Client: What is the target?

Consultant: It is a DinB family protein from a Gemmatimonadales bacterium, or possibly one domain of it.

Client: Here is its sequence: MHPELDHHARLLRYDAWANAEAVSSLGRGTPSAQALRWMGHIVGSELLWISRLTEEPPRLAVWPELDVEAAAARVDELARAWPSYLSGVGAEDLGDGVAYRNSLGEFWTSTVGDILTHVVIHSAYHRGQIAAAVRSAGGEPAYTDFIHAARRDLIE

And here is my starting design, an 87-residue minibinder: GLNLNIPLSDAEIQRLTNDALEKLTPEQKIKISDILKSGSMGKKELFKKIMDQAGMTDYDPDGKYFESIADTFIDQVYDILVEHPDA

Predicted structure:
Amino acid sequence: MHPELDHHARLLRYDAWANAEAVSSLGRGTPSAQALRWMGHIVGSELLWISRLTEEPPRLAVWPELDVEAAAARVDELARAWPSYLSGVGAEDLGDGVAYRNSLGEFWTSTVGDILTHVVIHSAYHRGQIAAAVRSAGGEPAYTDFIHAARRDLIE
Amino acid sequence: GLNLNIPLSDAEIQRLTNDALEKLTPEQKIKISDILKSGSMGKKELFKKIMDQAGMTDYDPDGKYFESIADTFIDQVYDILVEHPDA
């Protein structure tokens, strides 16, 4: 695998692991409604980006109504979907433009590489919100720092 | 119809928000985004505007839970159209 593509694949494996830890933290009690809403948004957003990359219609709202079990199932689905997508991508494709329409109906074009990076960063942004909500509700938030996962060989 | 005399969960309100926004044109959504960014309209008034534009007018604007439902609804619209419009 080309080093640039291997790096994206590794970050998406981290993302899958981190999302699994986050949704697991919601299942250890009565979840914060706010935390569950953001977890739903992570999975809805990632499914939307896959739809844009594969030119297929999205199968889930970007802010879906999910319970913890459904959110966990979507996290597991995405952990398989990203490697499947990447198996058909060469390093030369990372610069390709992907056209999409945002929630306002505005047209944008972004590269495959930037989309893959965005997915990982966007999910980390919302996992910060989830961790705060879990703590505020008296629960134990997941520890999902990338460098922690990398040092402990938690990224598969 | 929408019953504003019963409490709705945040998830039930999210379904309402998703349904309403799917019925709006891009031009309408851009104007709503501008209103949200400027803060030029109260949440109850903006709720009524969005529901009217979506053709979802079968509700009682004097309903007991109208203010709380509208507040949550508008916060959800902000998330979709302003905070992360690209997802």

Where does it sit?

Consultant: The site combines target helices carrying Arg37, Arg52 and Tyr125 with the stretches around Trp63 and Ser103. The binder meets it with its first, second and fourth helices and its C-terminal tail. All the structures and binding outcomes we discuss are computed, not measured.

Client: Is binding preserved in the variant with Ser33→Leu and Ala87→Tyr?

Consultant: No, predicted binding falls sharply, so the start remains the running best. Binder Ser33 only grazes target Leu104, while the terminal Ala87 hydrogen-bonds through its backbone to target Ser45, Trp49 and His118. The variant has no reliable placement. A bulky ring may crowd the tail's end, but either swap could be responsible.

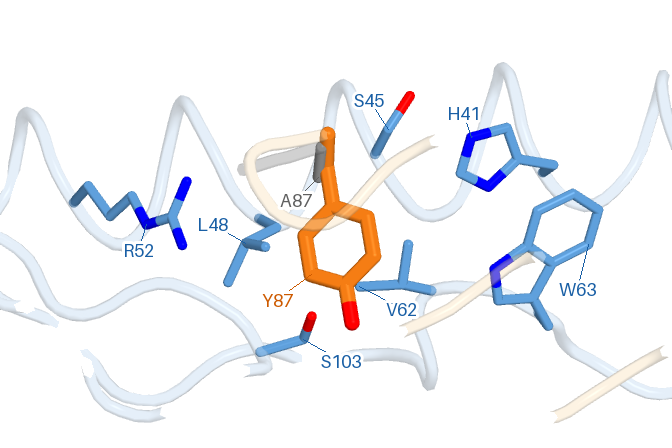
Ala87→Tyr near target Ser45, Leu48 and Arg52, with the old side chain gray, the new one orange and target residues blue. Dashes in these pictures mark polar contacts in a single prediction; the discussion ignores those that don't recur across predictions.

Client: I'm tempted to drop Asp86→Glu from the panel. Would I miss a better binder?

Consultant: No, drop it; predicted binding declines. Either residue in the binder's tail hydrogen-bonds to target Asn102 and, through its backbone, Arg52. The longer glutamate, however, brings its negative charge near target Glu106, which may be the cost in this design.

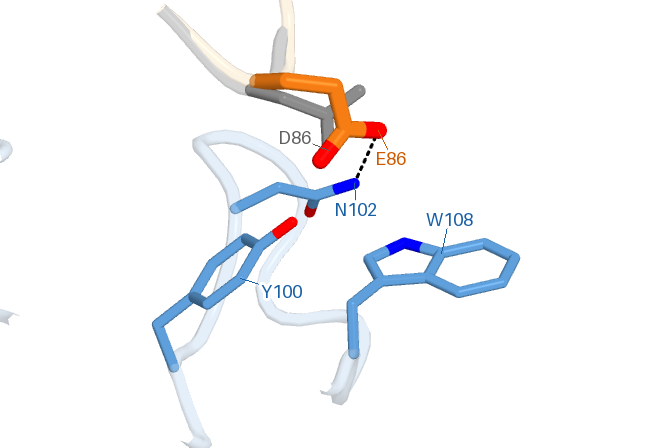
Asp86→Glu with target Tyr100, Asn102 and Trp108.

Client: Consider Gln76→Met with Ala87→Gly. Does that raise, lower or preserve binding?

Consultant: It raises predicted binding, and the pair becomes the running best. On the binder's fourth helix, Gln76 hardly reaches target Arg37, whereas methionine rests against it, plausibly suiting arginine's long hydrocarbon stem. Binder Gly87 keeps the backbone bond to target Ser45 but loses those to Trp49 and His118. Neither swap can take the credit alone.

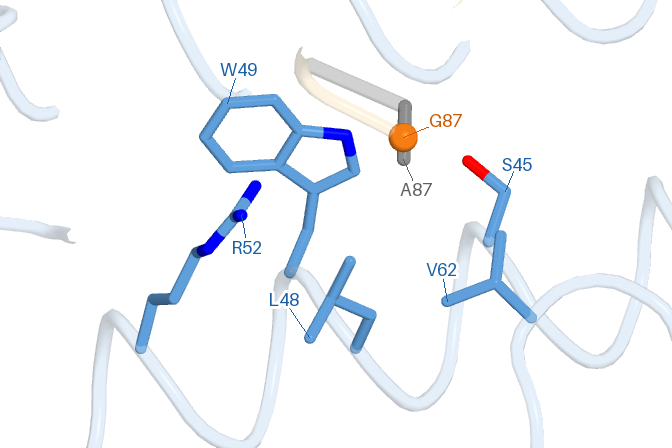
Ala87→Gly with target Ser45, Trp49 and Arg52.

Client: Would ordering Lys29→Asp with Pro85→Ala give me a better binder than I have now?

Consultant: No, a much worse one is predicted. Lys29, on the binder's second helix, hydrogen-bonds to the backbone of target Ser103 and lies against Leu104; the short aspartate just brushes them. Binder Ala85 keeps proline's backbone bonds to Ser103 but not its contact with Leu104, and binder Leu81 loses touch with Ser103. The hold on this target loop seems to loosen, through either swap or both.

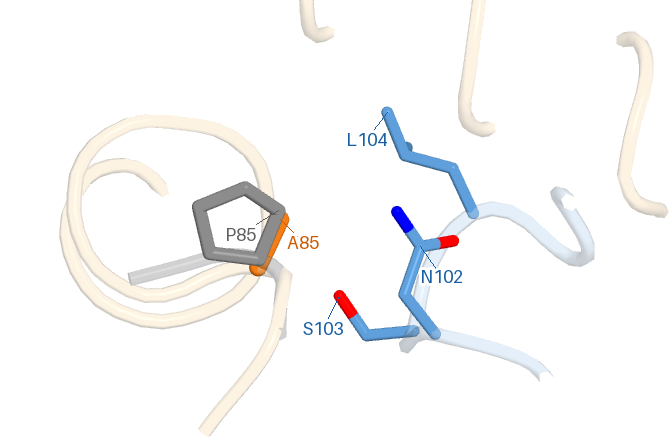
Pro85→Ala with target Asn102, Ser103 and Leu104.

Client: Does binding survive Asp86→Phe?

Consultant: No, it is predicted to be greatly reduced. Binder Asp86 hydrogen-bonds to target Asn102 and Arg52, and with phenylalanine the binder finds no dependable position. A large nonpolar ring probably fits this polar spot poorly.

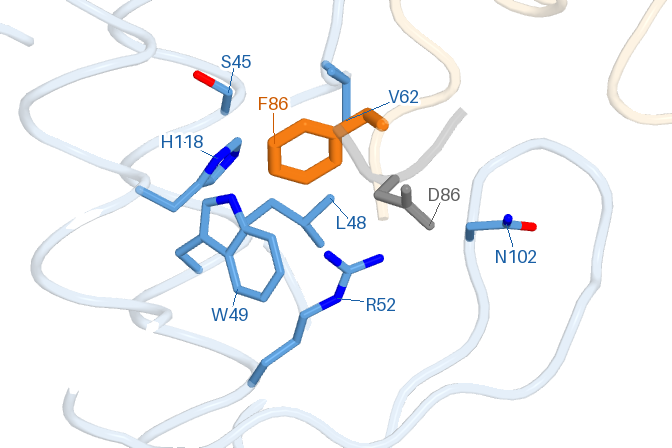
Asp86→Phe with target Trp49, Arg52 and Asn102.

Client: Would leaving out Asp86→His mean missing a better binder?

Consultant: No, predicted binding drops steeply. Binder His86 loses aspartate's hydrogen bonds and only skims target Leu48, Arg52, Asn102 and His122. Histidine is polar, so polarity alone seems insufficient; its ring shape or lack of negative charge may matter.

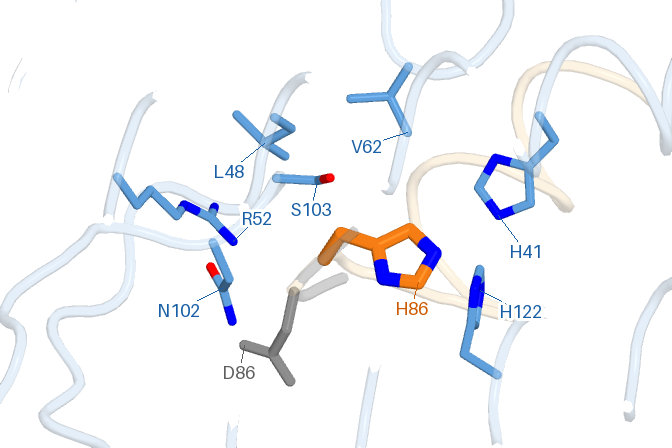
Asp86→His with target Leu48, Arg52, Asn102 and His122.

Client: Take His84→Tyr. Does binding rise, fall or hold?

Consultant: It rises in the prediction, and this swap joins the running best. In the binder's tail, His84 leans on target His126, while tyrosine also reaches Trp63 and Tyr125. The larger ring likely fills this aromatic patch better, even though binder Pro85 loses contact with target Leu104.

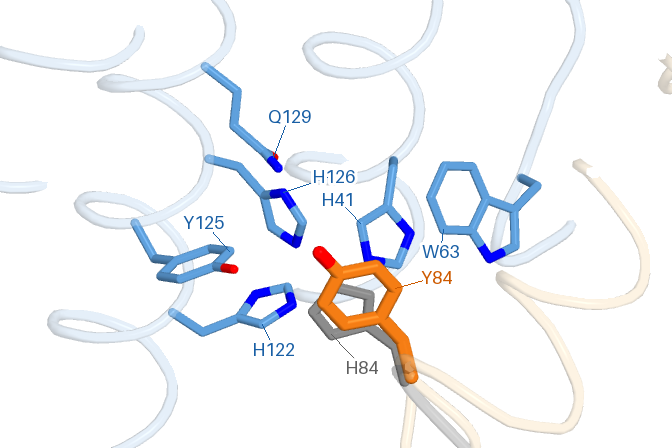
His84→Tyr with target Trp63, Tyr125 and His126.

Client: Would ordering Asn18→His get me a better binder?

Consultant: No, a far weaker one is expected. Asn18, on the binder's first helix, hydrogen-bonds to the backbone of target Trp63, while histidine makes no lasting contact. Binder Gln14 shifts to bond with the backbone of target Trp63 and Pro64, apparently without compensating. The compact amide seems to have the geometry this spot needs.

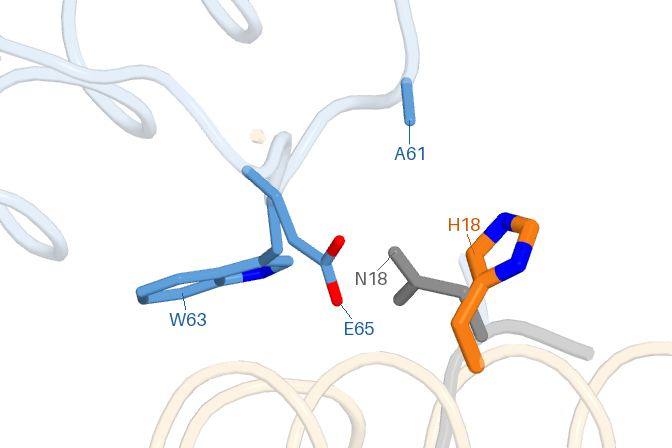
Asn18→His with target Ala61, Trp63 and Glu65.

Client: Is binding preserved with Asp86→Glu on the present running best?

Consultant: Yes, predicted binding is essentially preserved, and the running best keeps aspartate. Binder Glu86 retains the bonds to target Arg52 and Asn102, and binder Tyr84 gains one to target Gln129. The close approach to target Glu106 is absent this time, so the swap's cost may depend on how the tail sits.

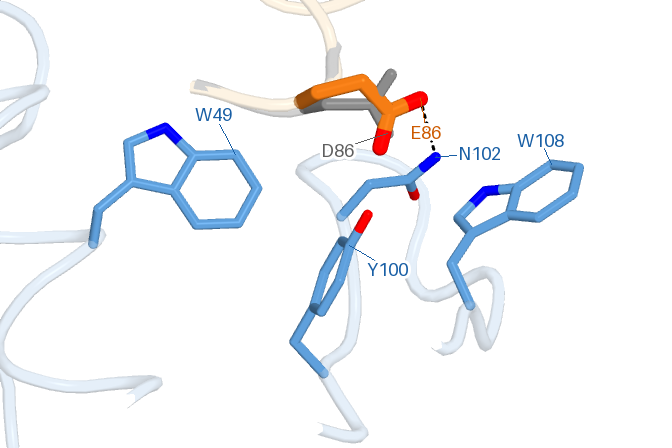
Asp86→Glu with target Trp49, Tyr100, Asn102 and Trp108.

Client: If I drop Arg15→His, do I lose a better binder?

Consultant: No, it is predicted to bind about the same, so Arg15 stays. On the binder's first helix, its salt bridge to target Glu65 becomes a hydrogen bond, and binder Gln14 and Asn18 also engage Glu65. Neutral polar contacts appear able to stand in for the charge pair.

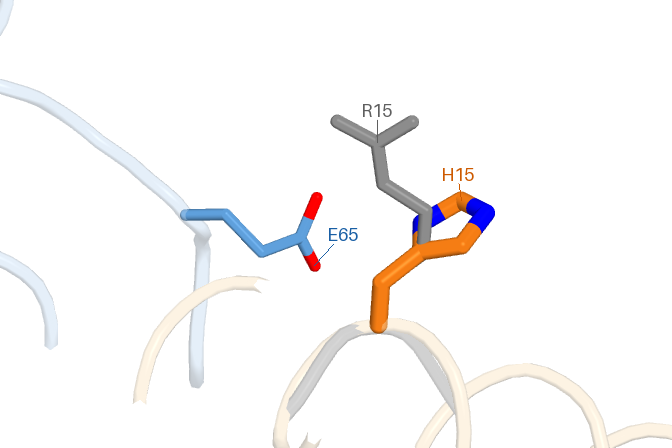
Arg15→His with target Glu65.

Client: Consider Asp79→Thr with Glu83→Phe. Which way does binding go?

Consultant: Far down, by the prediction. On the binder's fourth helix, Thr79 still touches target Trp63 but loses aspartate's salt bridge to Arg37. Binder Glu83 has only slight contact with target Tyr125, and phenylalanine finds no stable partner. Added tail contacts don't rescue the variant. The lost bridge is a plausible cause, though the swaps come together.

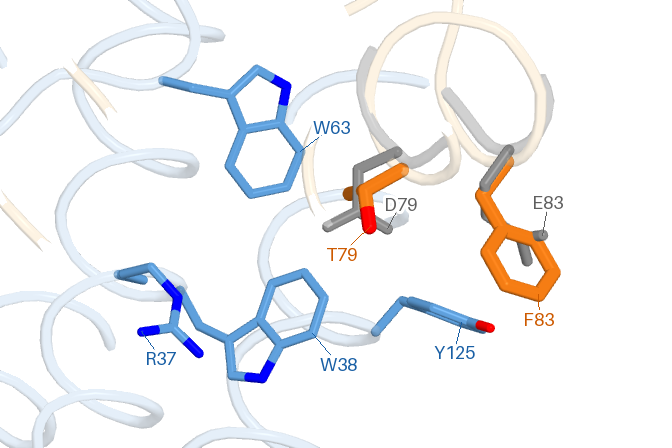
Asp79→Thr and Glu83→Phe with target Arg37, Trp63 and Tyr125.

Client: Would Gln14→Asn with Gly87→Glu be a better binder to order?

Consultant: No, an equivalent one is predicted, so neither swap is kept. Binder Asn14 retains the bond to target Arg37 and adds bonds to Glu65 and the Trp63 backbone. Binder Glu87 forms a salt bridge with target Arg52 and reaches Leu48, Asn102 and Ser103. Meanwhile binder Ile80, Leu81 and Pro85 each give up some contact with Ser103, so gains and losses may cancel.

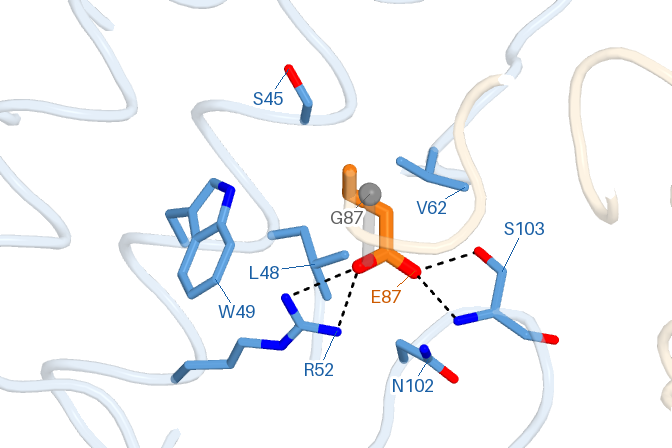
Gly87→Glu with target Leu48, Arg52, Asn102 and Ser103.

Client: Is binding preserved in the Ile80→Asp variant?

Consultant: Preserved and improved in the prediction, making this the running best. On the binder's fourth helix, both residues lie against target Trp63 and bond to Ser103 through their backbone, so the local contacts don't explain the gain. Elsewhere, binder Asp10, Gln14 and Tyr84 pick up target Ala33, Glu65 and Gln129 respectively, while binder Gly87 releases target Ser45. The binder may settle a little differently.

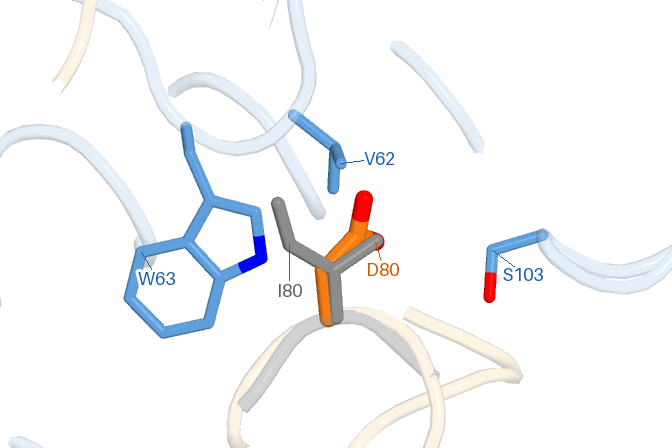
Ile80→Asp with target Val62, Trp63 and Ser103.

Client: I'm tempted to skip Asp79→Asn. Would I miss a better binder?

Consultant: No, skip it; expected binding declines. Binder Asn79 keeps aspartate's shape and its contact with target Trp63, but not the salt bridge to Arg37. Binder Asp10 pairs with that arginine instead, and binder Gln14 loses its bond to it. This single swap suggests that the negative charge matters at binder position 79.

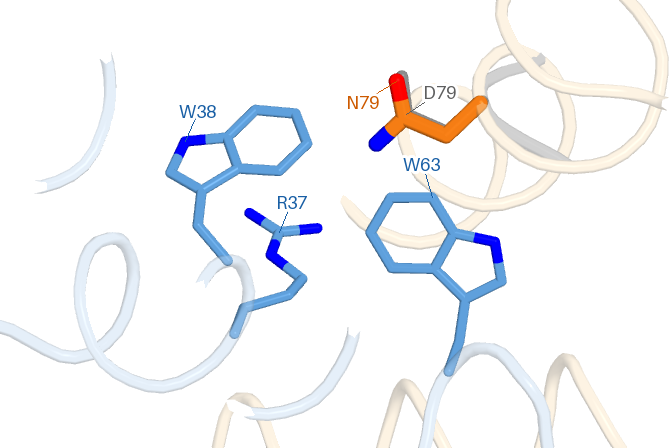
Asp79→Asn with target Arg37, Trp38 and Trp63.

Client: Consider Ser33→Arg. Does it raise, lower or preserve binding?

Consultant: It preserves predicted binding, and serine stays. From the binder's second helix, arginine reaches across target Leu104, which serine scarcely meets, and forms a salt bridge with Glu106. Why that brings no gain is unclear; perhaps water competes for the charges. There is evidently room here for a long side chain.

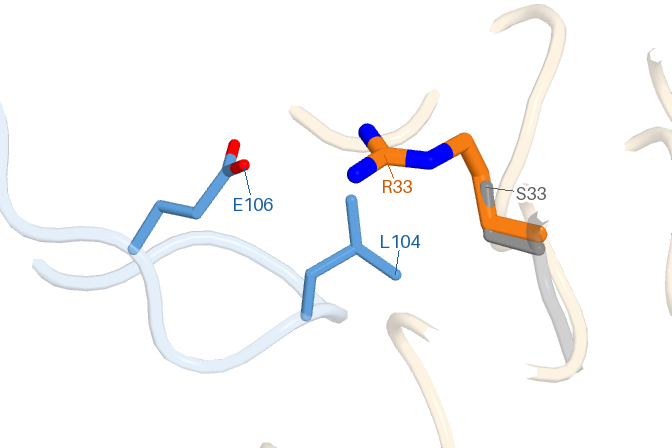
Ser33→Arg with target Leu104 and Glu106.

Client: Would ordering Pro85→Ile give me a better binder?

Consultant: No, the prediction is much worse. Binder Pro85 holds target Ser103 through backbone hydrogen bonds, and the isoleucine variant has no trustworthy placement. Proline's ring may preshape the tail for those bonds. That would also fit the earlier alanine variant, although it carries a second swap.

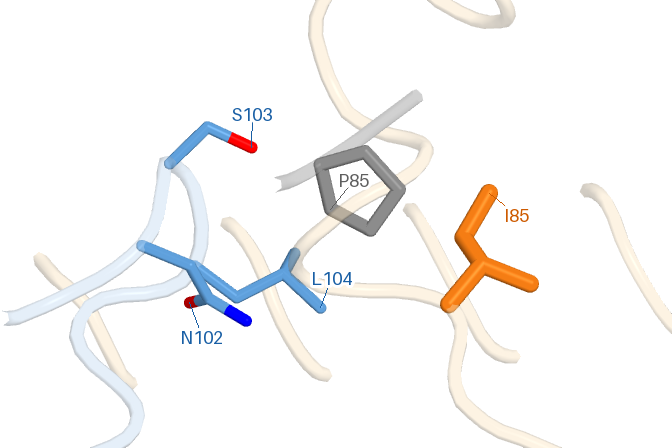
Pro85→Ile, laid onto the earlier design's pose, with target Asn102, Ser103 and Leu104.

Client: Which design comes out best overall?

Consultant: The one carrying Gln76→Met, Ile80→Asp, His84→Tyr and Ala87→Gly. It is predicted to bind far better than the start, with a confidently modelled interface.

Its sequence is: GLNLNIPLSDAEIQRLTNDALEKLTPEQKIKISDILKSGSMGKKELFKKIMDQAGMTDYDPDGKYFESIADTFIDMVYDDLVEYPDG

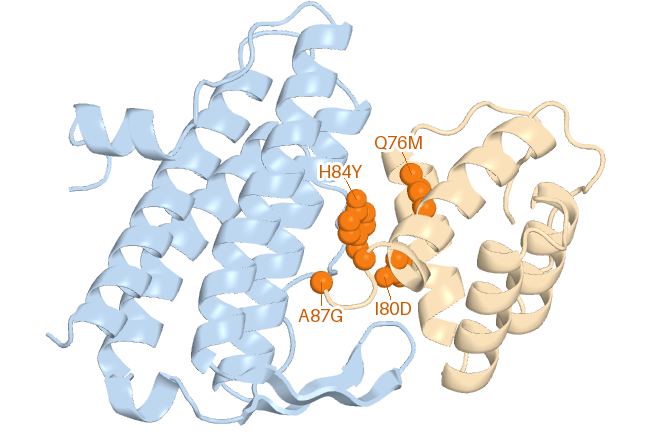
The whole final complex, with the target pale blue, the binder pale orange and side chains that differ from the start as orange spheres.

Client: So what does this target want from a binder?

Consultant: The predictions favor a tail with tyrosine at binder position 84, among target Trp38, Trp63, Tyr125 and His126, then proline at 85 against target Ser103, and an acid at 86, preferably aspartate, beside target Asn102 and Arg52.

On the binder's helices, they favor Asp79 paired with target Arg37, Asp80 beside target Trp63, and Asn18 bonded to that tryptophan's backbone. Binder Met76, Gly87 and Lys29 are worth keeping, though each is changed only alongside another swap. Binder positions 15 and 33 allow some freedom.

The predictions argue against rings at binder position 86, histidine at 18, replacing Pro85 and neutralizing Asp79. Extra contacts or salt bridges alone do not reliably improve predicted binding.